Target, the SGNH hydrolase-type esterase domain-containing protein from Phascolarctobacterium (possibly one domain of it): MRTVACFGDSLIFGFPYGPKESWIAEVEAETGVTMLNYGVCGDCCDDIVYRLKNMYLPEQVEAVLFWGGANDILNGRPQGFVIDDLKRAAEFCAAKKWPLAFVLPLFSADDDFNARAELLRRRMQLEFSGKVFLLDLQEAVGETDRELQAAYFDGIHPTIATYKKLGMCASQLLAGWLKGE

Starting design, a 68-residue minibinder: MKPTLEQLKELAKLYAENPEQYYENYKFTGSNFTFDSDDYTLKADYEEKTVKIVDKDGNDVFKKEIKE

Predicted complex (target, then binder):
Amino acid sequence: MRTVACFGDSLIFGFPYGPKESWIAEVEAETGVTMLNYGVCGDCCDDIVYRLKNMYLPEQVEAVLFWGGANDILNGRPQGFVIDDLKRAAEFCAAKKWPLAFVLPLFSADDDFNARAELLRRRMQLEFSGKVFLLDLQEAVGETDRELQAAYFDGIHPTIATYKKLGMCASQLLAGWLKGE
Amino acid sequence: MKPTLEQLKELAKLYAENPEQYYENYKFTGSNFTFDSDDYTLKADYEEKTVKIVDKDGNDVFKKEIKE
């Protein structure tokens, strides 16, 4: 793959910083694959799917990476609806013959968020394992309370250092997928 | 968890010194972006070309002009 369209929310965008600090910029730097940033802060999965289906994308786009769910959790959207949104994204990409990767929800510094994120992770694994590439970046942010507190600027958005760690982790995990393997 | 004043100052400097990178990010939110801590609010105003941090009383505790 030479060009991937990356759809998502603030965690694709690179908030509170921007696209230059986003982890997908590190993936591009490490792999040479063009990682187009279509992150929009605050989007739920239904918003992200709408943009995926309705945007005019460059002809060079060969694959899609999709990261949603954090705002769905924060807004209390029923997770069955979130899974339905992800199914619509997968059906759309399949019709376009675009390889698709989903990023699994990360834990934040908030235990209530993390309980819901863990449930959504398990539902995504149940629904999509063996059907869609699932990218698990959890190791880059850690799992202990101390690690999670240190990973984030505001408890949910990565620091610059954490965005770099996410990008380095993703570059290794995506290597086979980016090659079409 | 909320950012400290020093973290808000670092972010305000990034916004002010890199307007082409960050101006487009917040253009559609009506020219103001706010980021709260316990006692402070960061405000980026791209019409006034300023990034400010204000306290609870509305006093400017940090202000920087947005470059170009």

The site on the target is made largely of loops. One stretch runs from Phe13 to Glu21 and includes the rings of Phe15, Pro16 and Tyr17. Another spans Gly39 to Cys41, and a third runs from Gln149 to Ile160, taking in Phe153. The starting binder meets the target with two helices, a strand and its N-terminal loop.

Nothing here was made or tested in a lab, so all structures and binding effects are predictions. Each trial makes one edit to the binder and compares the result with the current lead, the best design so far.

## Trial 1: Leu11 to Met

Problem: What happens when Leu11, in the binder's first helix, becomes Met?

Solution: The edit brings a predicted loss, and the starting design remains the current lead. Leu11 nestles against the target's Pro16, Tyr17 and Phe153, while the Met variant cannot be placed reliably on the target. Both residues are hydrophobic, so leucine's branched shape may be what suits these rings.

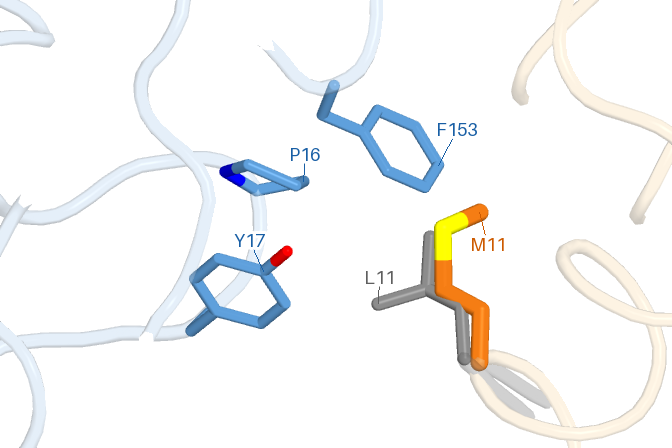
Leu11 to Met, overlaid on the earlier pose near Pro16, Tyr17 and Phe153, with the old side chain gray, the new one orange and target residues blue. The close-ups each come from a single predicted structure, whose polar contacts are dashed; the discussion ignores those that don't recur across predictions.

## Trial 2: Thr29 to Met

Problem: How does the binder fare with Thr29 to Met, in its second helix?

Solution: This is a predicted gain, and the variant becomes the current lead. Thr29 has no consistent partner, but Met29 reaches the target's Phe15. A longer, nonpolar side chain plausibly bridges the gap to that ring. The binder's Met1 also picks up a contact with the target's Gly155.

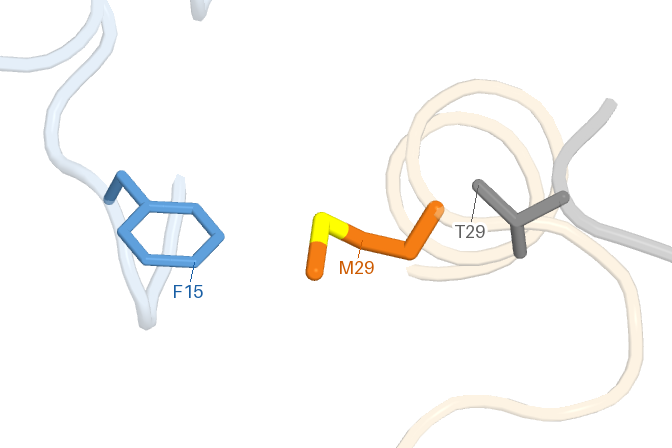
Thr29 to Met beside the target's Phe15, with the old binder overlaid on the new pose.

## Trial 3: Leu11 to Tyr

Problem: Back in the first helix, what does Leu11 to Tyr do?

Solution: A large loss is predicted, so Leu stays. Again the variant has no dependable position on the target. Tyrosine's bulky ring may not fit where leucine meets the target's Pro16, Tyr17 and Phe153. Together with Met, it suggests that this spot is particular about shape.

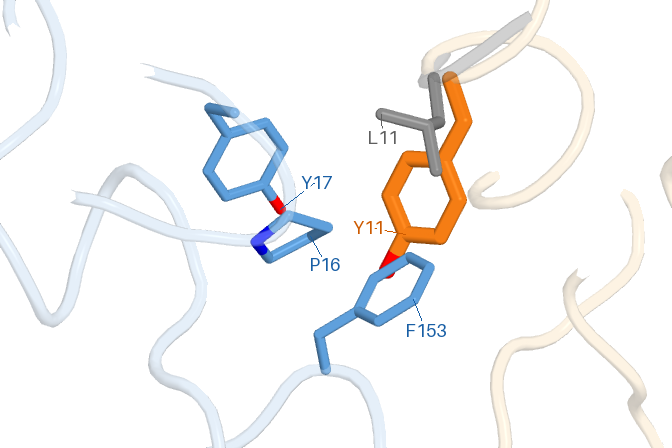
Leu11 to Tyr, overlaid on the earlier pose near the target's Pro16, Tyr17 and Phe153.

## Trial 4: Phe28 to Gln

Problem: What comes of changing Phe28 to Gln, an aromatic ring to an amide, in the second helix?

Solution: The predicted gain is large, and Gln28 joins the current lead. Phe28 only rests against the target's Cys41. Gln28 keeps that contact, adds the target's Phe13, and hydrogen bonds to the backbone of Gly39 and Cys41. An amide can both donate and accept hydrogen bonds, which likely suits this exposed backbone.

Elsewhere, the binder's Leu14 and Glu24 now touch the target's Glu21 and Pro19, respectively, and the binder's Gln21 bonds to the backbone of the target's Lys20.

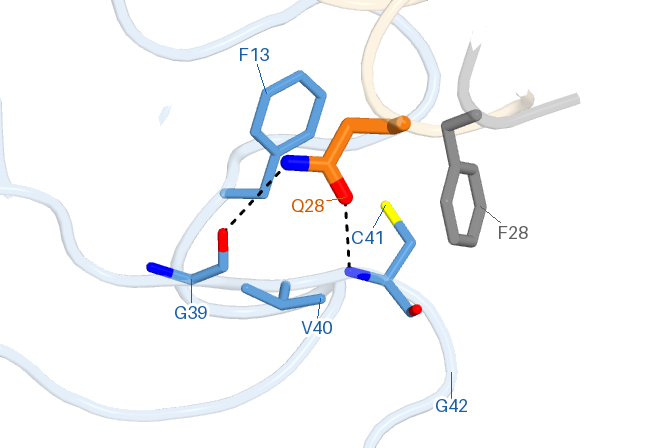
Phe28 to Gln among the target's Phe13, Gly39 and Cys41.

## Trial 5: Leu8 to Asn

Problem: What is the effect of Leu8 to Asn, in the first helix?

Solution: The result is a large predicted loss, and the edit is dropped. Leu8 only grazes the target's Phe153, yet with Asn the binding arrangement becomes uncertain. So light a contact hardly explains this. Asparagine is polar and a poor helix former, so it may unsettle the binder's own fold.

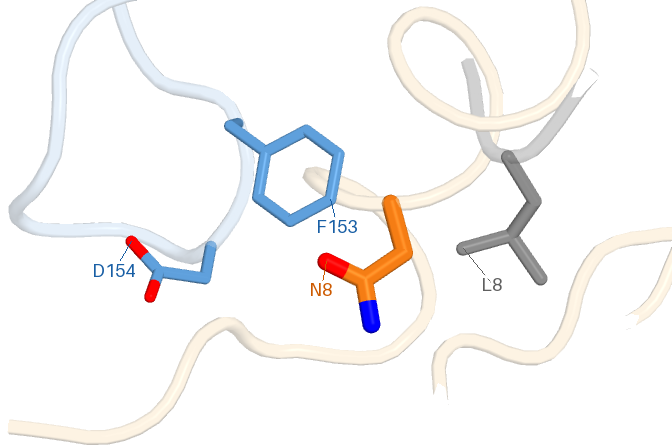
Leu8 to Asn, overlaid on the earlier pose near the target's Phe153 and Asp154.

## Trial 6: Gln28 to Tyr

Problem: How does Gln28 to Tyr, a ring with a polar tip, play out in the second helix?

Solution: It gives a large predicted loss, so the current lead keeps Gln. Tyr28 lies against the target's Phe15, Cys41 and Gly42, but gives up Phe13 and both backbone hydrogen bonds. The added contacts that the binder's Leu14, Gln21 and Glu24 made in trial 4 vanish too. A hydroxyl on a rigid ring apparently cannot stand in for the amide.

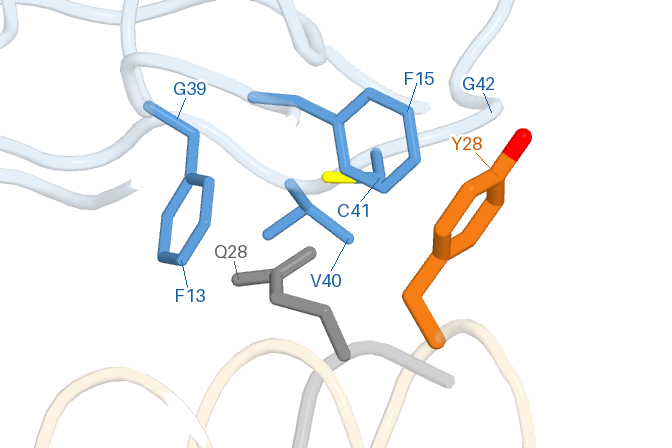
Gln28 to Tyr near the target's Phe13, Phe15, Gly39, Cys41 and Gly42.

## Trial 7: Gln28 to Met

Problem: What about Gln28 to Met, a side chain of similar length?

Solution: This too is a large predicted loss, and Gln stays. Met28 touches the target's Phe13 and Cys41 just as Gln does, but forms neither backbone hydrogen bond. The binder's Met1, Glu10 and Gln21 also each lose an interaction. Phe, Tyr and Met all lack the bonds to the target's Gly39 and Cys41, which points to those bonds as glutamine's advantage.

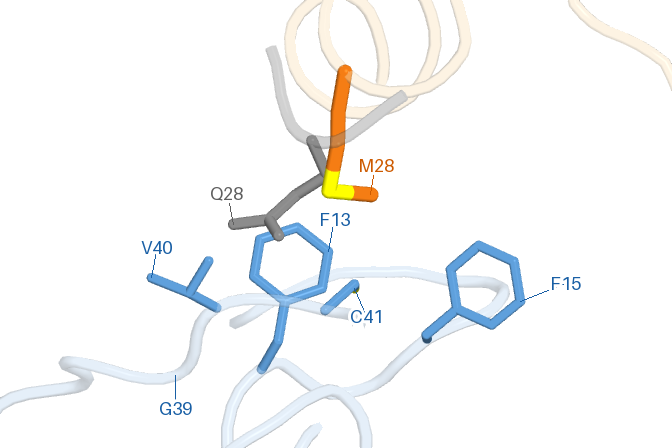
Gln28 to Met near the target's Phe13, Gly39 and Cys41.

## Trial 8: Glu24 to Ala

Problem: What follows from trimming Glu24 to Ala, in the second helix?

Solution: A predicted gain makes this the current lead. Both side chains touch the target's Phe13 and Pro19, so the partners stay the same. Alanine favors helices and avoids holding a charge against nonpolar rings, and its small size may let the helix settle. In keeping with that, the binder's Glu20 gains a contact with the target's Lys20, and its Gln21 with the target's Tyr17.

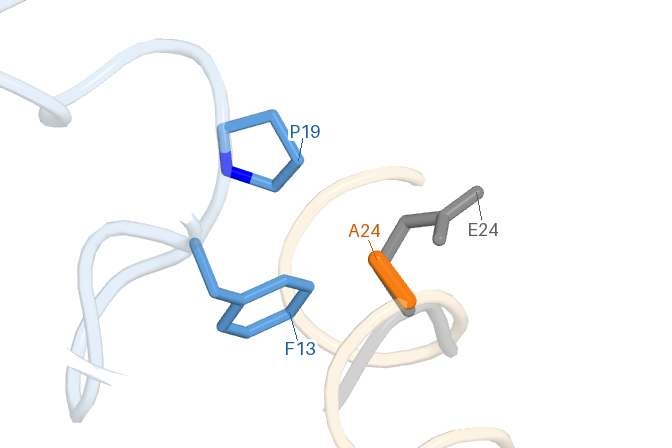
Glu24 to Ala beside the target's Phe13 and Pro19.

## Trial 9: Gln21 to Tyr

Problem: One helical turn earlier, how does the binder respond to Gln21 to Tyr?

Solution: The prediction is a large loss, and the edit is set aside. Gln21 lies along the target's Tyr17, Gly18 and Lys20 and hydrogen bonds to the Lys20 backbone. Tyr21 still touches Tyr17 and Lys20 and bonds to the target's Glu21, but loses Gly18 and the backbone bond. The binder's Glu10, Leu14 and Glu20 shed contacts as well. The new hydrogen bond does not seem to make up for the old fit.

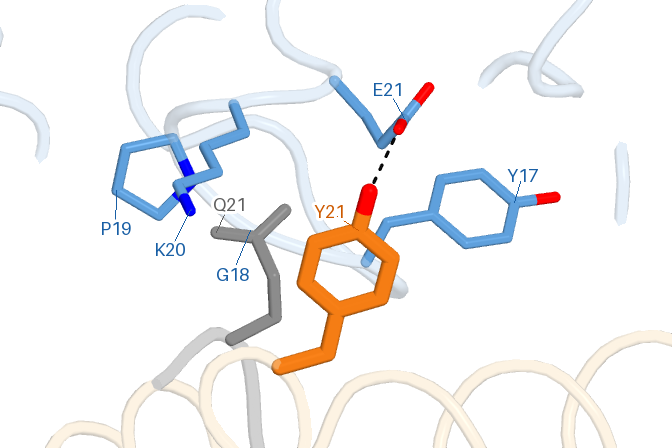
Gln21 to Tyr near the target's Tyr17, Gly18, Lys20 and Glu21.

## Trial 10: Gln21 to Ile

Problem: And if the binder's Gln21 becomes Ile, branched and nonpolar?

Solution: Another large predicted loss leaves Gln in place. Ile21 touches only the target's Tyr17, and its side chain cannot hydrogen bond. The binder's Glu10, Leu14 and Ala24 each lose a contact. Both replacements give up the target's Gly18 and the Lys20 backbone bond, suggesting that a slim, polar side chain fits best here.

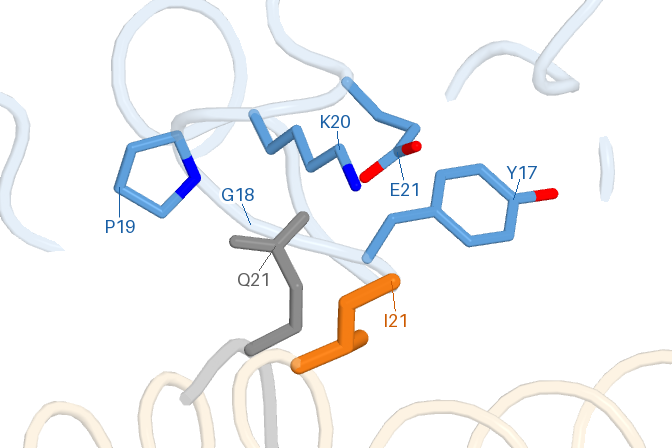
Gln21 to Ile near the target's Tyr17, Gly18 and Lys20.

## Trial 11: Asn25 to Val

Problem: What does Asn25 to Val do in the middle of the second helix?

Solution: It yields a predicted gain and is carried into the current lead. Asn25 touches the target's Phe13 and hydrogen bonds to the backbone of Pro16 and Tyr17. Val25 surrenders both bonds and sits against the target's Phe13 and Phe15. Polar groups pay a price for leaving water, and beside these two rings a nonpolar contact appears to be worth more than the bonds.

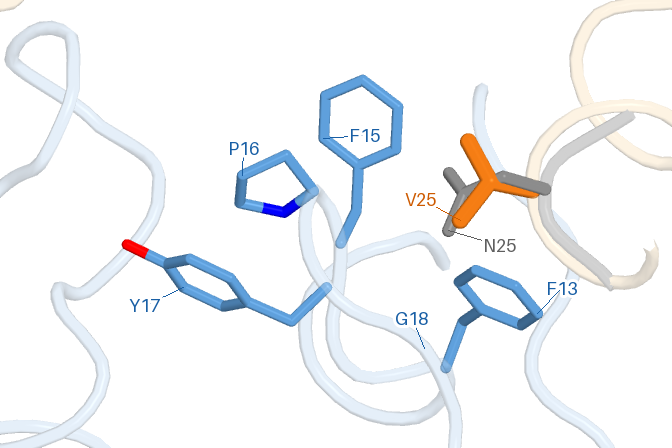
Asn25 to Val among the target's Phe13, Phe15, Pro16 and Tyr17.

## Trial 12: Ala24 to Ser

Problem: What happens when Ala24 to Ser adds a hydroxyl to the second helix?

Solution: Predicted binding is about the same, and the current lead keeps Ala. Ser24 touches the same target residues, Phe13 and Pro19, although the salt bridge from the binder's Glu20 to the target's Lys20 is lost. Small size or lack of charge may matter more here than being strictly nonpolar.

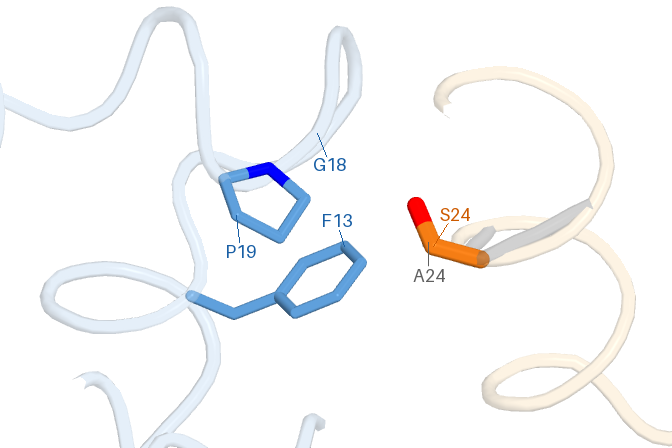
Ala24 to Ser beside the target's Phe13 and Pro19.

## Trial 13: Leu14 to Val

Problem: How does shortening Leu14 to Val, in the first helix, affect the design?

Solution: There is no real predicted change, so Leu stays. Val14 holds on to the target's Tyr17 but no longer reaches the target's Glu21. The binder's Pro3 loses the target's Asp154, and the salt bridge from the binder's Glu20 goes too. These interactions seem dispensable, and a smaller hydrophobic residue appears to serve beside Tyr17.

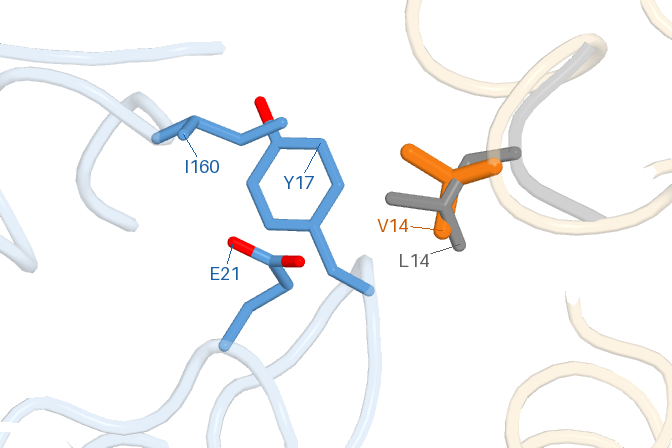
Leu14 to Val near the target's Tyr17, Glu21 and Ile160.

## Trial 14: Asp36 to Glu

Problem: What is the result of Asp36 to Glu, in the binder's first strand?

Solution: The prediction holds level, and the edit is not kept. Neither residue has a lasting contact with the target, and both carry the same charge, which probably explains the indifference.

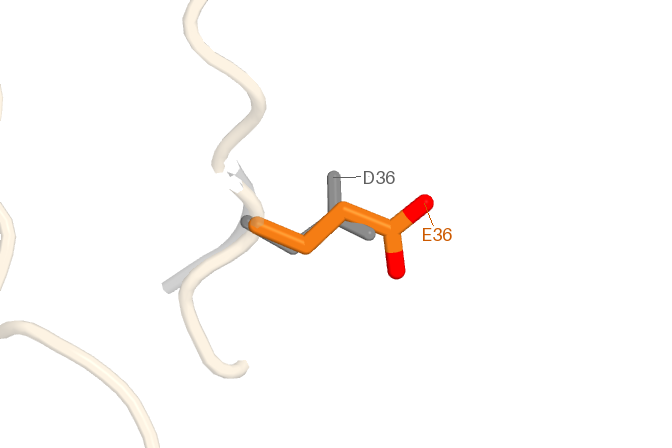
Asp36 to Glu, with no target residue close enough to draw.

## Trial 15: Glu47 to Asp

Problem: What does Glu47 to Asp do in one of the binder's loops?

Solution: Predicted binding is essentially unchanged, and Glu remains. This position does not engage the target with either side chain, so a shorter acid has little to alter.

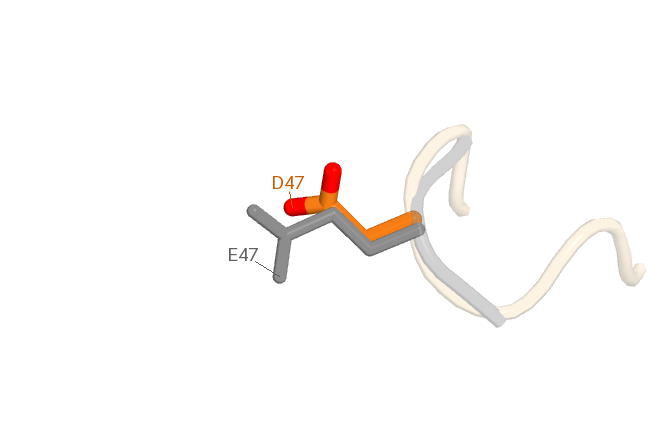
Glu47 to Asp, with no target residue near enough to show.

## Trial 16: Tyr15 to Ala

Problem: How does the binder fare when Tyr15, in the first helix, is cut back to Ala?

Solution: A large predicted loss follows, so Tyr is retained. Tyr15 hydrogen bonds to the backbone of the target's Pro16, and the Ala variant finds no trustworthy placement. That bond may anchor the helix, though the ring could also support the binder's fold. This edit cannot separate the two roles.

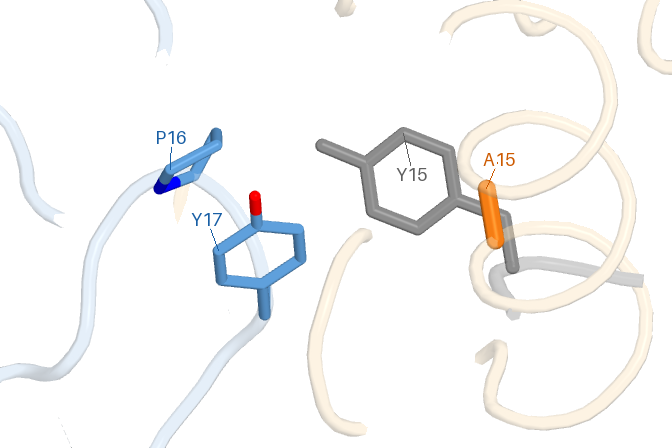
Tyr15 to Ala, overlaid on the earlier pose near the target's Pro16 and Tyr17.

## Trial 17: Phe35 to Ala

Problem: What happens with Phe35 to Ala, in the first strand?

Solution: The predicted outcome is about even, and the current lead keeps Phe. Phe35 touches the target's Phe15, Pro16 and Phe153, while Ala35 retains only Phe153. The binder's Phe33, however, comes into contact with the target's Phe15, and may cover for the missing ring.

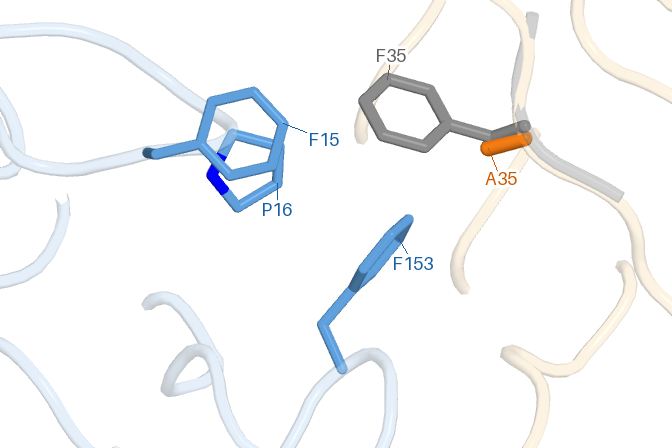
Phe35 to Ala near the target's Phe15, Pro16 and Phe153.

## What this target wants

The best design overall is the one from trial 11: MKPTLEQLKELAKLYAENPEQYYAVYKQMGSNFTFDSDDYTLKADYEEKTVKIVDKDGNDVFKKEIKE

It carries Glu24 to Ala, Asn25 to Val, Phe28 to Gln and Thr29 to Met, all in the second helix. Together they give a large predicted gain over the start, with a confidently modelled interface.

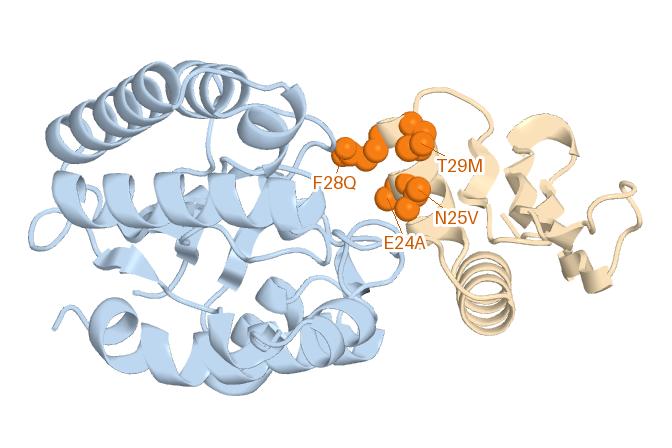
The final complex, with the target pale blue, the binder pale orange and the side chains that differ from the start as orange spheres.

In the binder's first helix, the predictions favor keeping Leu11 against the target's Pro16, Tyr17 and Phe153, Tyr15 bonded to the Pro16 backbone, and Leu8 near Phe153. They argue against Met or Tyr at 11, Ala at 15 and Asn at 8.

In the second helix, they favor glutamine at 21 for the target's Lys20 backbone, and at 28 for the backbone of Gly39 and Cys41. The aromatic and nonpolar alternatives tried at these positions are ones to avoid. Beside the target's Phe13, Phe15 and Pro19, the preference shifts to a small, uncharged residue at 24 and nonpolar side chains at 25 and 29, in place of the original Glu, Asn and Thr.

Binder positions 14 and 35 tolerate the smaller residues tried, and 36 and 47 accept either acid. Overall, the predictions favor well-fitted nonpolar side chains against the target's rings, with hydrogen bonds to its backbone from binder positions 15, 21 and 28.